# Reading a minibinder interface against a bacterial HD domain protein

The target is a bacterial HD domain-containing protein: MALYRAMTFTVQDAVRIATQAHDGQLDKAGKPYIGHPVRVMNRVSGDYERMAAVLHDVIEDTPVTAEDLLAQGCPPRVVTAVVALSKEPGEPQADYIARVAADPIAVVVKRADIADNFSPPRFDVLDEATQHRLRGKYGEALRLLDVLARS

The starting design is an 82-residue minibinder: VSGDYINGPQFIRATRELNQVLNEIARAVRADPSLIDAMKRRLERELERLRRKHGLSPIQYRALKRAGRRRALRLDLGREKD

Modelled complex:
């Protein structure tokens, strides 16, 4: 336990922020979207990794910004990982995965993210064309992560 | 706390309403993919309506538009998340 508990940002703080930011968002099955970030968090170990995991879609899918996270006490190291995980519109997948591969926390979270997306409750409810496309996308993403993250 | 200009009560309400509109758009496009262009136009009208209804600042409105458009793009092709 850290000696400086006052004002210390916790995994529970990250969960609160993500839950509020995703409030009202639904997944394709009509369930609350927050379930995905929480499951991704539960696939990883370590406080910073868990914070980044539960926050990983907050910048991409909500009005919350990196500056908002910093202002709420999120560690800069975690914010850096969340920014790396936030794909920009029109960004080529290879460029995005290279950015993720350069950040050790983002790598761990992205692998867990792909694993949740492939989980039967999420993947098996998609139509065949979408399944085919996502197998290709996730397969290439994992291949690139394996090659680039060794650097 | 600097989060007040983004997370004030009016902005939180606007974001919740936007999410409801996006859920409706996703359902409509899933039921009839030919509605994609009409639903994109609906999204732009709803963003402007929410700006006026909630008196959003320019910074708040940019954040709302960015979030709405990114979410719509991820929903546009039958994807809810990657």
């Amino acid at each position: 336990m850290a000696l400086y508990r006052a004002m210390t940002f916790t995994v529970q703080d990250a969960v609160r922020i993500a839950t509020q930011a995703h409030d009202g968002q639904l997944d394709k099955a009509g369930k609350p979207y927050i379930g995905h970030p929480v499951r991704v968090m539960n696939r990883v170990s370590g406080d910073y990794e868990r914070m980044a995991a539960v926050l990983h879609d907050v910048i991409e899918d909500t009005p919350v910004t990196a500056e908002d996270l910093l202002a709420q006490g999120c560690p800069p190291r975690v914010v850096t990982a969340v920014v790396a995980l936030s794909k920009e519109p029109g960004e080529p997948q290879a460029d995005y995965i290279a950015r993720v591969a350069a950040d050790p926390i983002a790598v761990v979270v992205k692998r867990a993210d792909i694993a949740d997306n492939f989980s039967p409750p999420r993947f098996d409810v998609l139509d065949e064309a979408t399944q085919h496309r996502l197998r290709g996308k996730y397969g290439e993403a994992l291949r690139l992560l394996d090659v680039l993250a060794r650097s | 706390v600097s989060g007040d200009y983004i997370n004030g009560p009016q902005f939180i309400r606007a974001t919740r309403e936007l999410n409801q509109v996006l859920n409706e758009i996703a359902r409509a496009v899933r039921a009839d993919p030919s509605l994609i262009d009409a639903m994109k136009r609906r999204l732009e009208r709803e963003l402007e309506r929410l700006r006026r209804k909630h008196g959003l600042s320019p910074i708040q409105y940019r954040a709302l538009k960015r979030a709405g458009r990114r979410r719509a793009l991820r929903l546009d092709l039958g994807r809810e998340k990657d």

All structures here are models, and every effect on binding is calculated, with no experiment behind it.

In the starting model, binder helices 2 and 4 face two target loops. One runs from D23 to K28 and offers exposed backbone for hydrogen bonding. The other carries the acidic E60 and D61, followed by T62 and P63. The binder's tail reaches toward target K28, Y33 and K137. Each mutant is compared with the parent, meaning the best design up to that point.

## A67Y

Replacing alanine with tyrosine in binder helix 4 leaves predicted binding essentially unchanged. The parent's A67 rests against target T62 and P63. The mutant cannot be placed reliably on the target, so we cannot tell where the ring goes. The starting design stays as the parent.

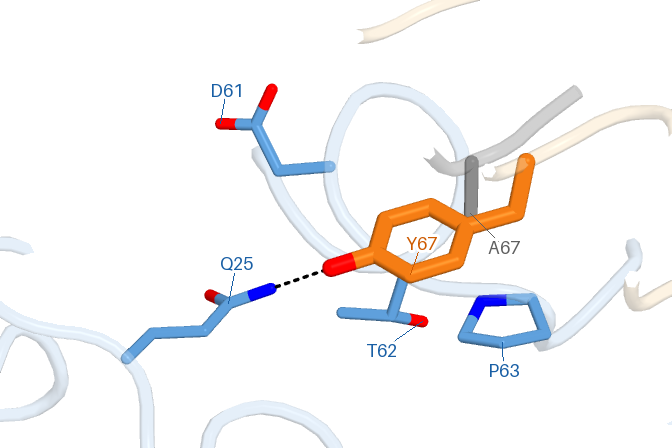
A67Y near target Q25, D61, T62 and P63, with the old side chain in gray, the new one in orange and target residues in blue. Here and below, any dashes link polar atoms that lie close in one sampled model; the text follows the consensus of the predictions, so the two can differ.

## T15L

T15L, in binder helix 2, gives a predicted loss and is dropped. The threonine lies against target P63, while the leucine mutant has no trustworthy docked model. Leucine lacks the hydroxyl and branches farther from the backbone, and its shape may suit this spot less well.

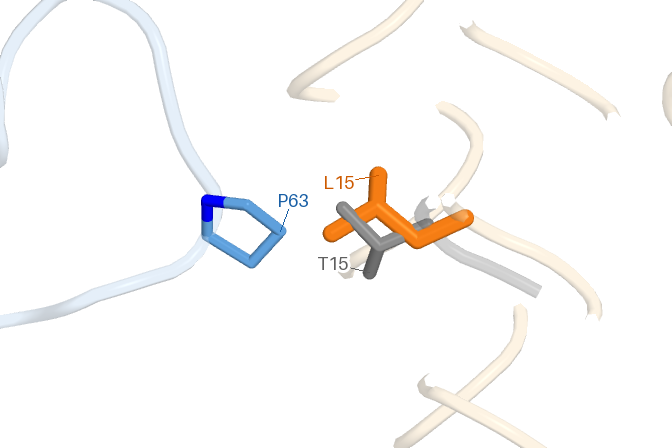
T15L beside target P63.

## A67P

A proline at binder position 67 also brings a predicted loss. The mutant's placement is uncertain, so the fate of alanine's contacts with target T62 and P63 is unknown. Proline has no backbone NH to donate within a helix, and a distorted helix 4 is a plausible cause.

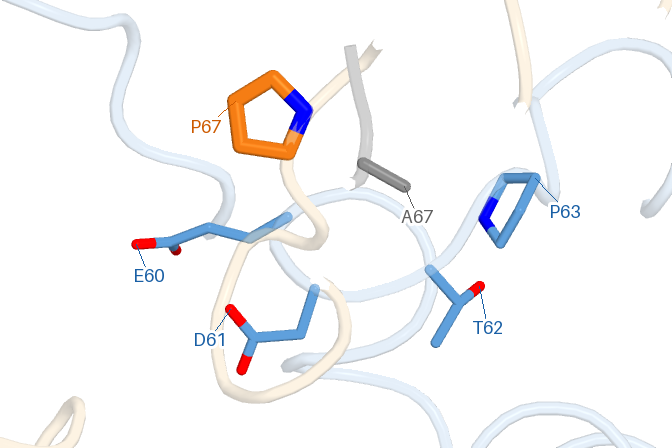
A67P, overlaid on the parent's pose, near target E60, D61, T62 and P63.

## A67K

With lysine at the same position, the prediction is level with the parent. K67 keeps alanine's contacts with target T62 and P63 and hydrogen-bonds to the backbone of I59 and T62. The binder shifts, however: its R66 loses a hydrogen bond to target I59, and its R70 lets go of target K87 and E88. The new bonds may simply offset the lost ones, and A67 stays.

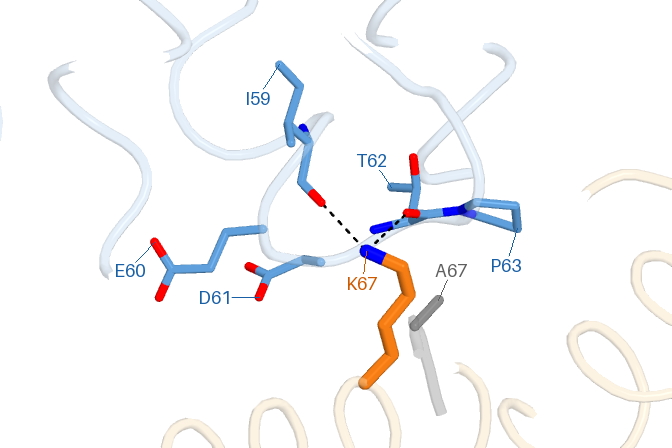
A67K with the target stretch from I59 to P63.

## R79E

Reversing the charge at position 79, in the binder's tail, produces a large predicted gain. The old arginine only grazes target R133, another positive residue. The glutamate instead hydrogen-bonds to the backbone of target G90. The binder also repositions, bringing its N7 against target Q72, while its R70 loses a hydrogen bond to target E60.

Removing a positive charge near R133 and adding a hydrogen-bond acceptor could both help, though the new pose may matter as much. This mutant becomes the parent.

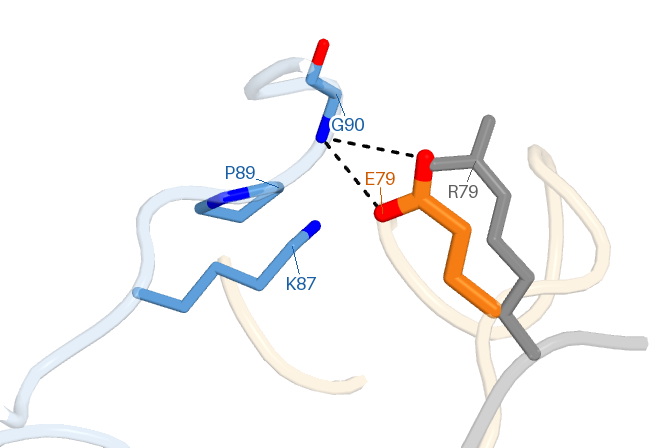
R79E near target K87, P89 and G90, with the old binder overlaid on the new pose.

## R74Y

A large predicted loss follows when R74 in binder helix 4 becomes tyrosine. The arginine forms a salt bridge with target D61, hydrogen-bonds to the E60 backbone and touches P89. In a shifted pose, the tyrosine lies against target D27, K28 and Y33 and hydrogen-bonds to R122, while binder N7 leaves target Q72. These new contacts apparently cannot replace a positive charge at the acidic loop, so R74 is kept.

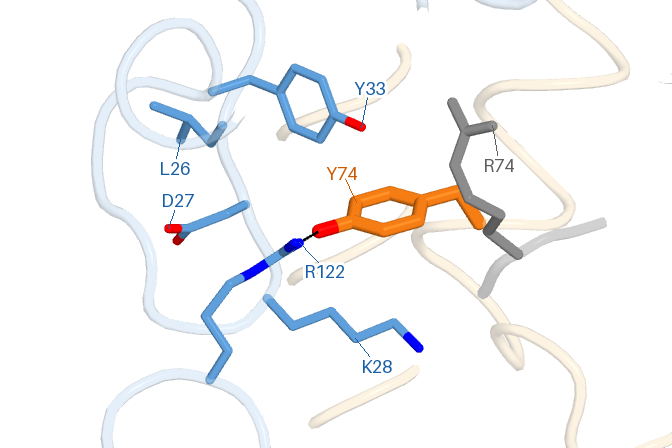
R74Y near target L26, D27, K28, Y33 and R122, with the old binder overlaid on the new pose.

## N19R and K81R

Together, N19R in binder helix 2 and K81R in the tail cause a large predicted loss. In the parent, N19 hydrogen-bonds to target Q25 and to the backbone of A21 and D23. Binder K81 forms salt bridges with target D57, E60 and D61.

The mutant has no dependable pose. Arginine preserves the charge at 81, whereas at 19 it replaces a short amide fitted closely to the loop. That makes N19R the more natural suspect, but neither mutation is tested alone, and both are discarded.

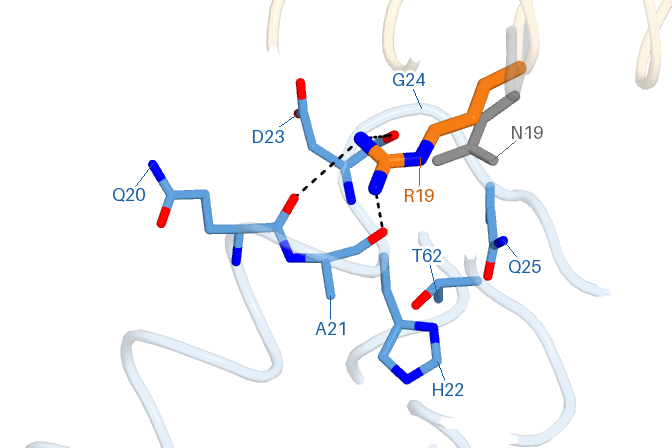
N19R beside target Q20 through Q25 and T62.

## I12L

I12L, in binder helix 2, earns a predicted gain. Both side chains lie against target Q20. Elsewhere, binder R30, R71 and R74 pick up contacts with target K28, Q25 and E60 respectively, and binder N19 loses its hydrogen bond to Q25. Leucine generally favors helices more than isoleucine does and may seat this one better, although the local contact offers no explanation. L12 is carried forward.

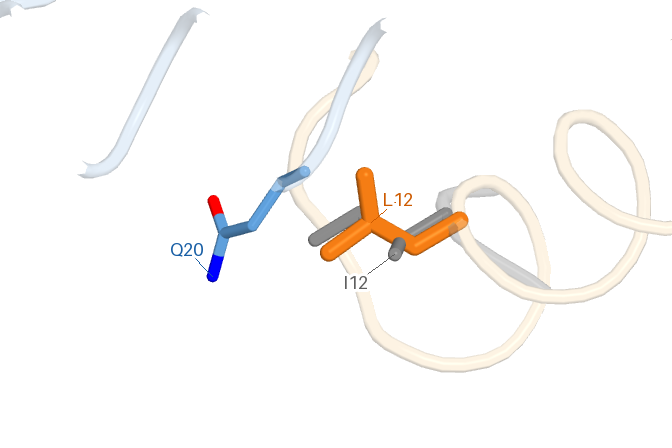
I12L against target Q20.

## R16E and L77E

Introducing glutamate at binder positions 16 and 77 leads to a large predicted loss. In the parent, R16 of helix 2 forms a salt bridge with target D23, and L77 of helix 4 covers target P89. No reliable complex emerges for the mutant. E16 would put a negative charge beside an aspartate, and E77 would put one against a nonpolar ring. Either could be costly, and the pair is set aside.

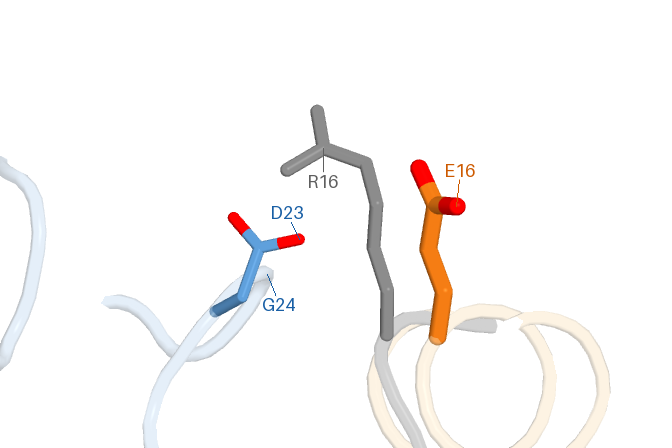
R16E near target D23 and G24.

## N23Q

Lengthening N23 in binder helix 2 to glutamine results in a large predicted loss. Yet both amides hydrogen-bond to the backbone of target G24 and L26 and lean on L26. Binder R30 and R71 lose contact with target K28 and Q25, while new hydrogen bonds appear elsewhere. The contacts do not explain a loss this size, though the extra methylene may hold the helix at a poorer distance from the loop. The parent keeps N23.

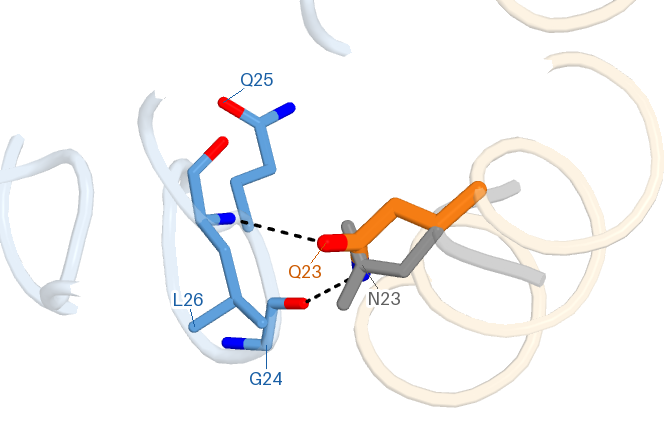
N23Q with target G24, Q25 and L26.

## F11Y

For F11Y, in binder helix 2, the predicted loss is again large. Phenylalanine sits against target P63, a typical pairing of an aromatic ring with proline, and the tyrosine mutant cannot be docked with any certainty. Its added hydroxyl may lack room or a hydrogen-bond partner. F11 remains.

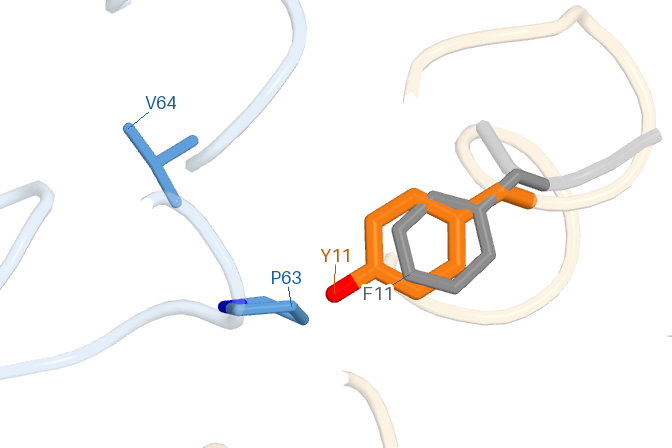
F11Y, overlaid on the parent's pose, near target P63 and V64.

## L22M

Methionine in place of L22, in binder helix 2, yields a predicted gain. Neither residue makes a persistent contact with the target. An unfavorable approach between the positive charges of binder R30 and target K28 drops away, but so do contacts from binder R74 and K81. The effect is presumably indirect, perhaps through the binder's own packing. M22 joins the parent.

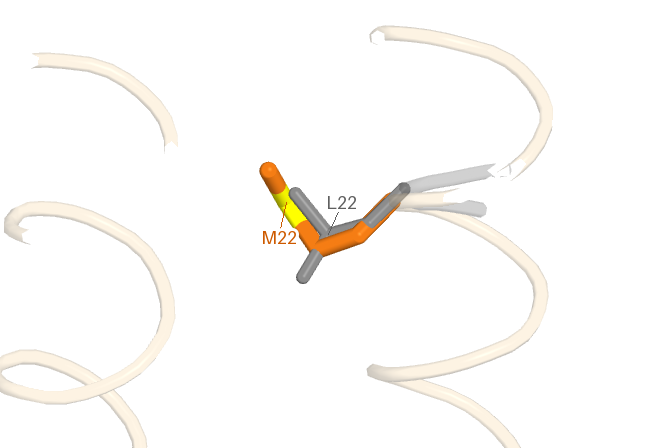
L22M, with no target residue near enough to show.

## R16L

Changing binder R16 to leucine comes with a predicted loss. Leucine still touches target D23 but cannot form the salt bridge, and new hydrogen bonds from binder N19 and R74 do not make up for it. This suggests that the charge itself matters, which also fits the earlier mutant containing R16E. The arginine is retained.

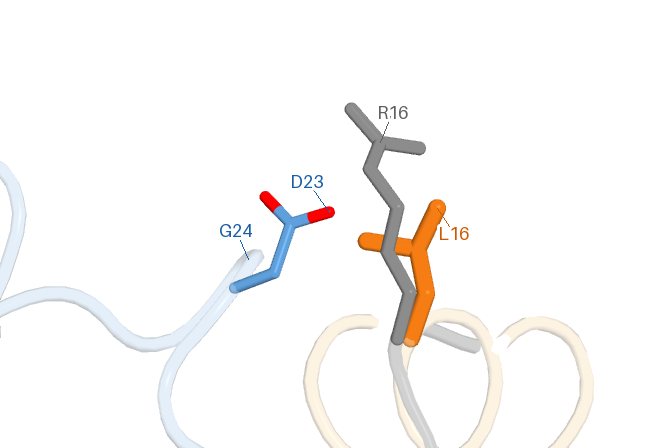
R16L near target D23 and G24.

## G8S and Y61F

Combining G8S, in the loop after binder helix 1, with Y61F, in helix 4, gives a predicted gain. Neither position contacts the target consistently, before or after. Helix 1 nevertheless engages more closely: binder Y5 hydrogen-bonds to target D68, and binder G3 and I6 meet target Q72. Binder R70 and R71 give up contacts with target P89 and Q25.

A less flexible loop or altered internal packing might position helix 1 better, but the two contributions cannot be separated. Both mutations pass into the parent.

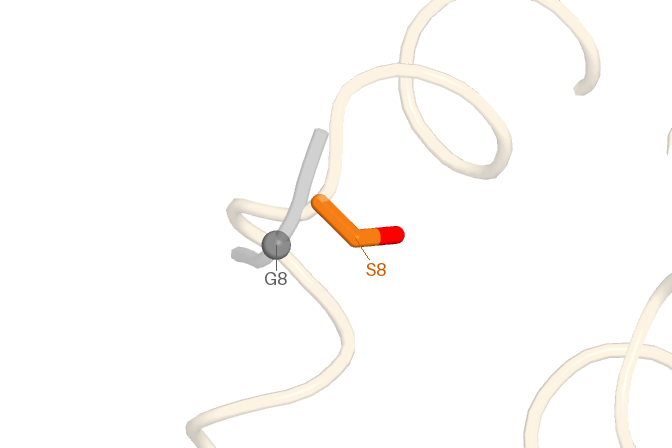
G8S, with no target residue near enough to show.

## L73R

L73R, in binder helix 4, makes no appreciable difference to predicted binding. Arginine touches target P89 just as leucine does, probably through the nonpolar part of its side chain, while binder L64 loses contact with target P63. The new charge finds no partner on the target, and the parent is unchanged.

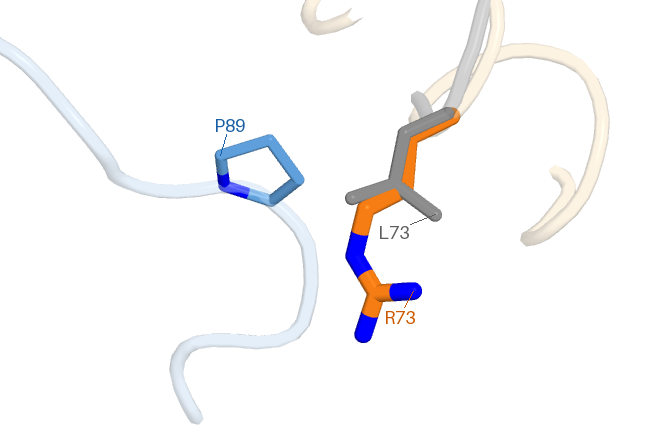
L73R beside target P89.

## T15I

Isoleucine at binder position 15 is predicted to bind about as well as threonine. Both touch target A21 and P63, although binder L64 slips off P63 in the mutant. The hydroxyl therefore seems dispensable. Isoleucine shares threonine's branch at the beta carbon, which may explain why it is tolerated where leucine is not, though T15L is judged against an earlier parent. T15 stays.

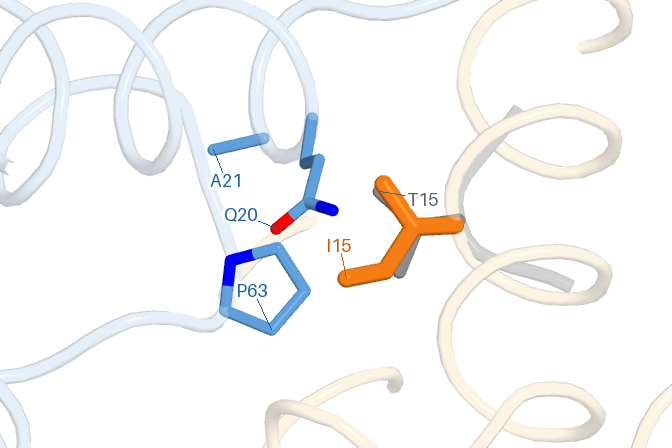
T15I with target Q20, A21 and P63.

## L73A

Trimming binder L73 to alanine has a neutral predicted effect. Even this short side chain reaches target P89. Binder R71 gains a contact with target Q25, and binder R30 loses one with target K28. Alongside L73R, this suggests that position 73 is fairly indifferent to size. The mutation is not adopted.

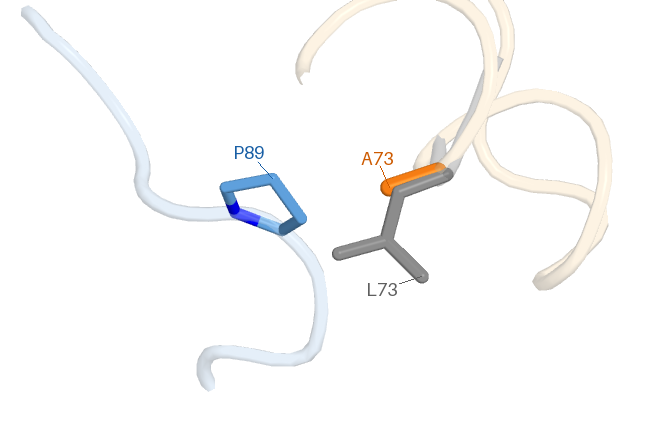
L73A beside target P89.

## The final design

The best design carries G8S, I12L, L22M, Y61F and R79E. It shows a large predicted gain over the start, and its interface is modelled with confidence.

Its sequence is: VSGDYINSPQFLRATRELNQVMNEIARAVRADPSLIDAMKRRLERELERLRRKHGLSPIQFRALKRAGRRRALRLDLGEEKD

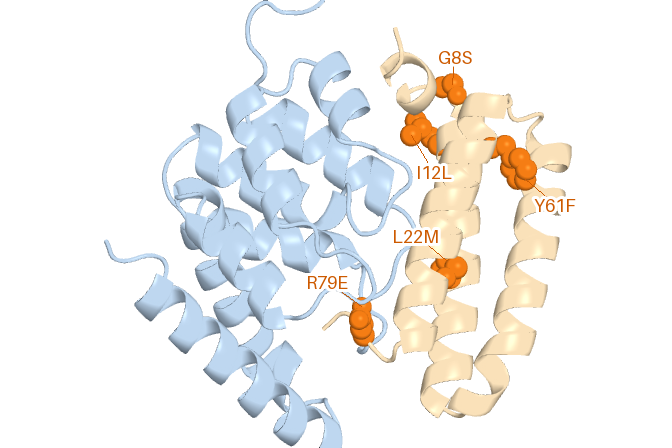
The final complex, with the target in pale blue, the binder in pale orange and the side chains that differ from the start as orange spheres.

## What this target wants from a binder

The predictions favor charges matched to the local surface. Binder R16 pairs with target D23, and binder R74 and K81 serve the acidic patch of D57, E60 and D61. The rest of the tail suits negative residues: in the final model, binder E79, E80 and D82 form salt bridges with target K87, K28 and K137 respectively.

Along the target loop from A21 to L26, the models favor short amides that bond to backbone, as binder N19 and N23 do. Around target P63, they favor phenylalanine at binder position 11 and a beta-branched residue at 15. Leucine at 12 suits target Q20, and helix 1 adds contacts with target D68 and Q72. Binder positions 67 and 73 accept varied side chains without predicted benefit, while M22 and the S8 and F61 pair appear to help indirectly.

The changes to avoid, on these predictions, are removing the positive charge at binder position 16 or 74, lengthening N23, adding a hydroxyl to F11, and placing leucine at 15 or proline at 67.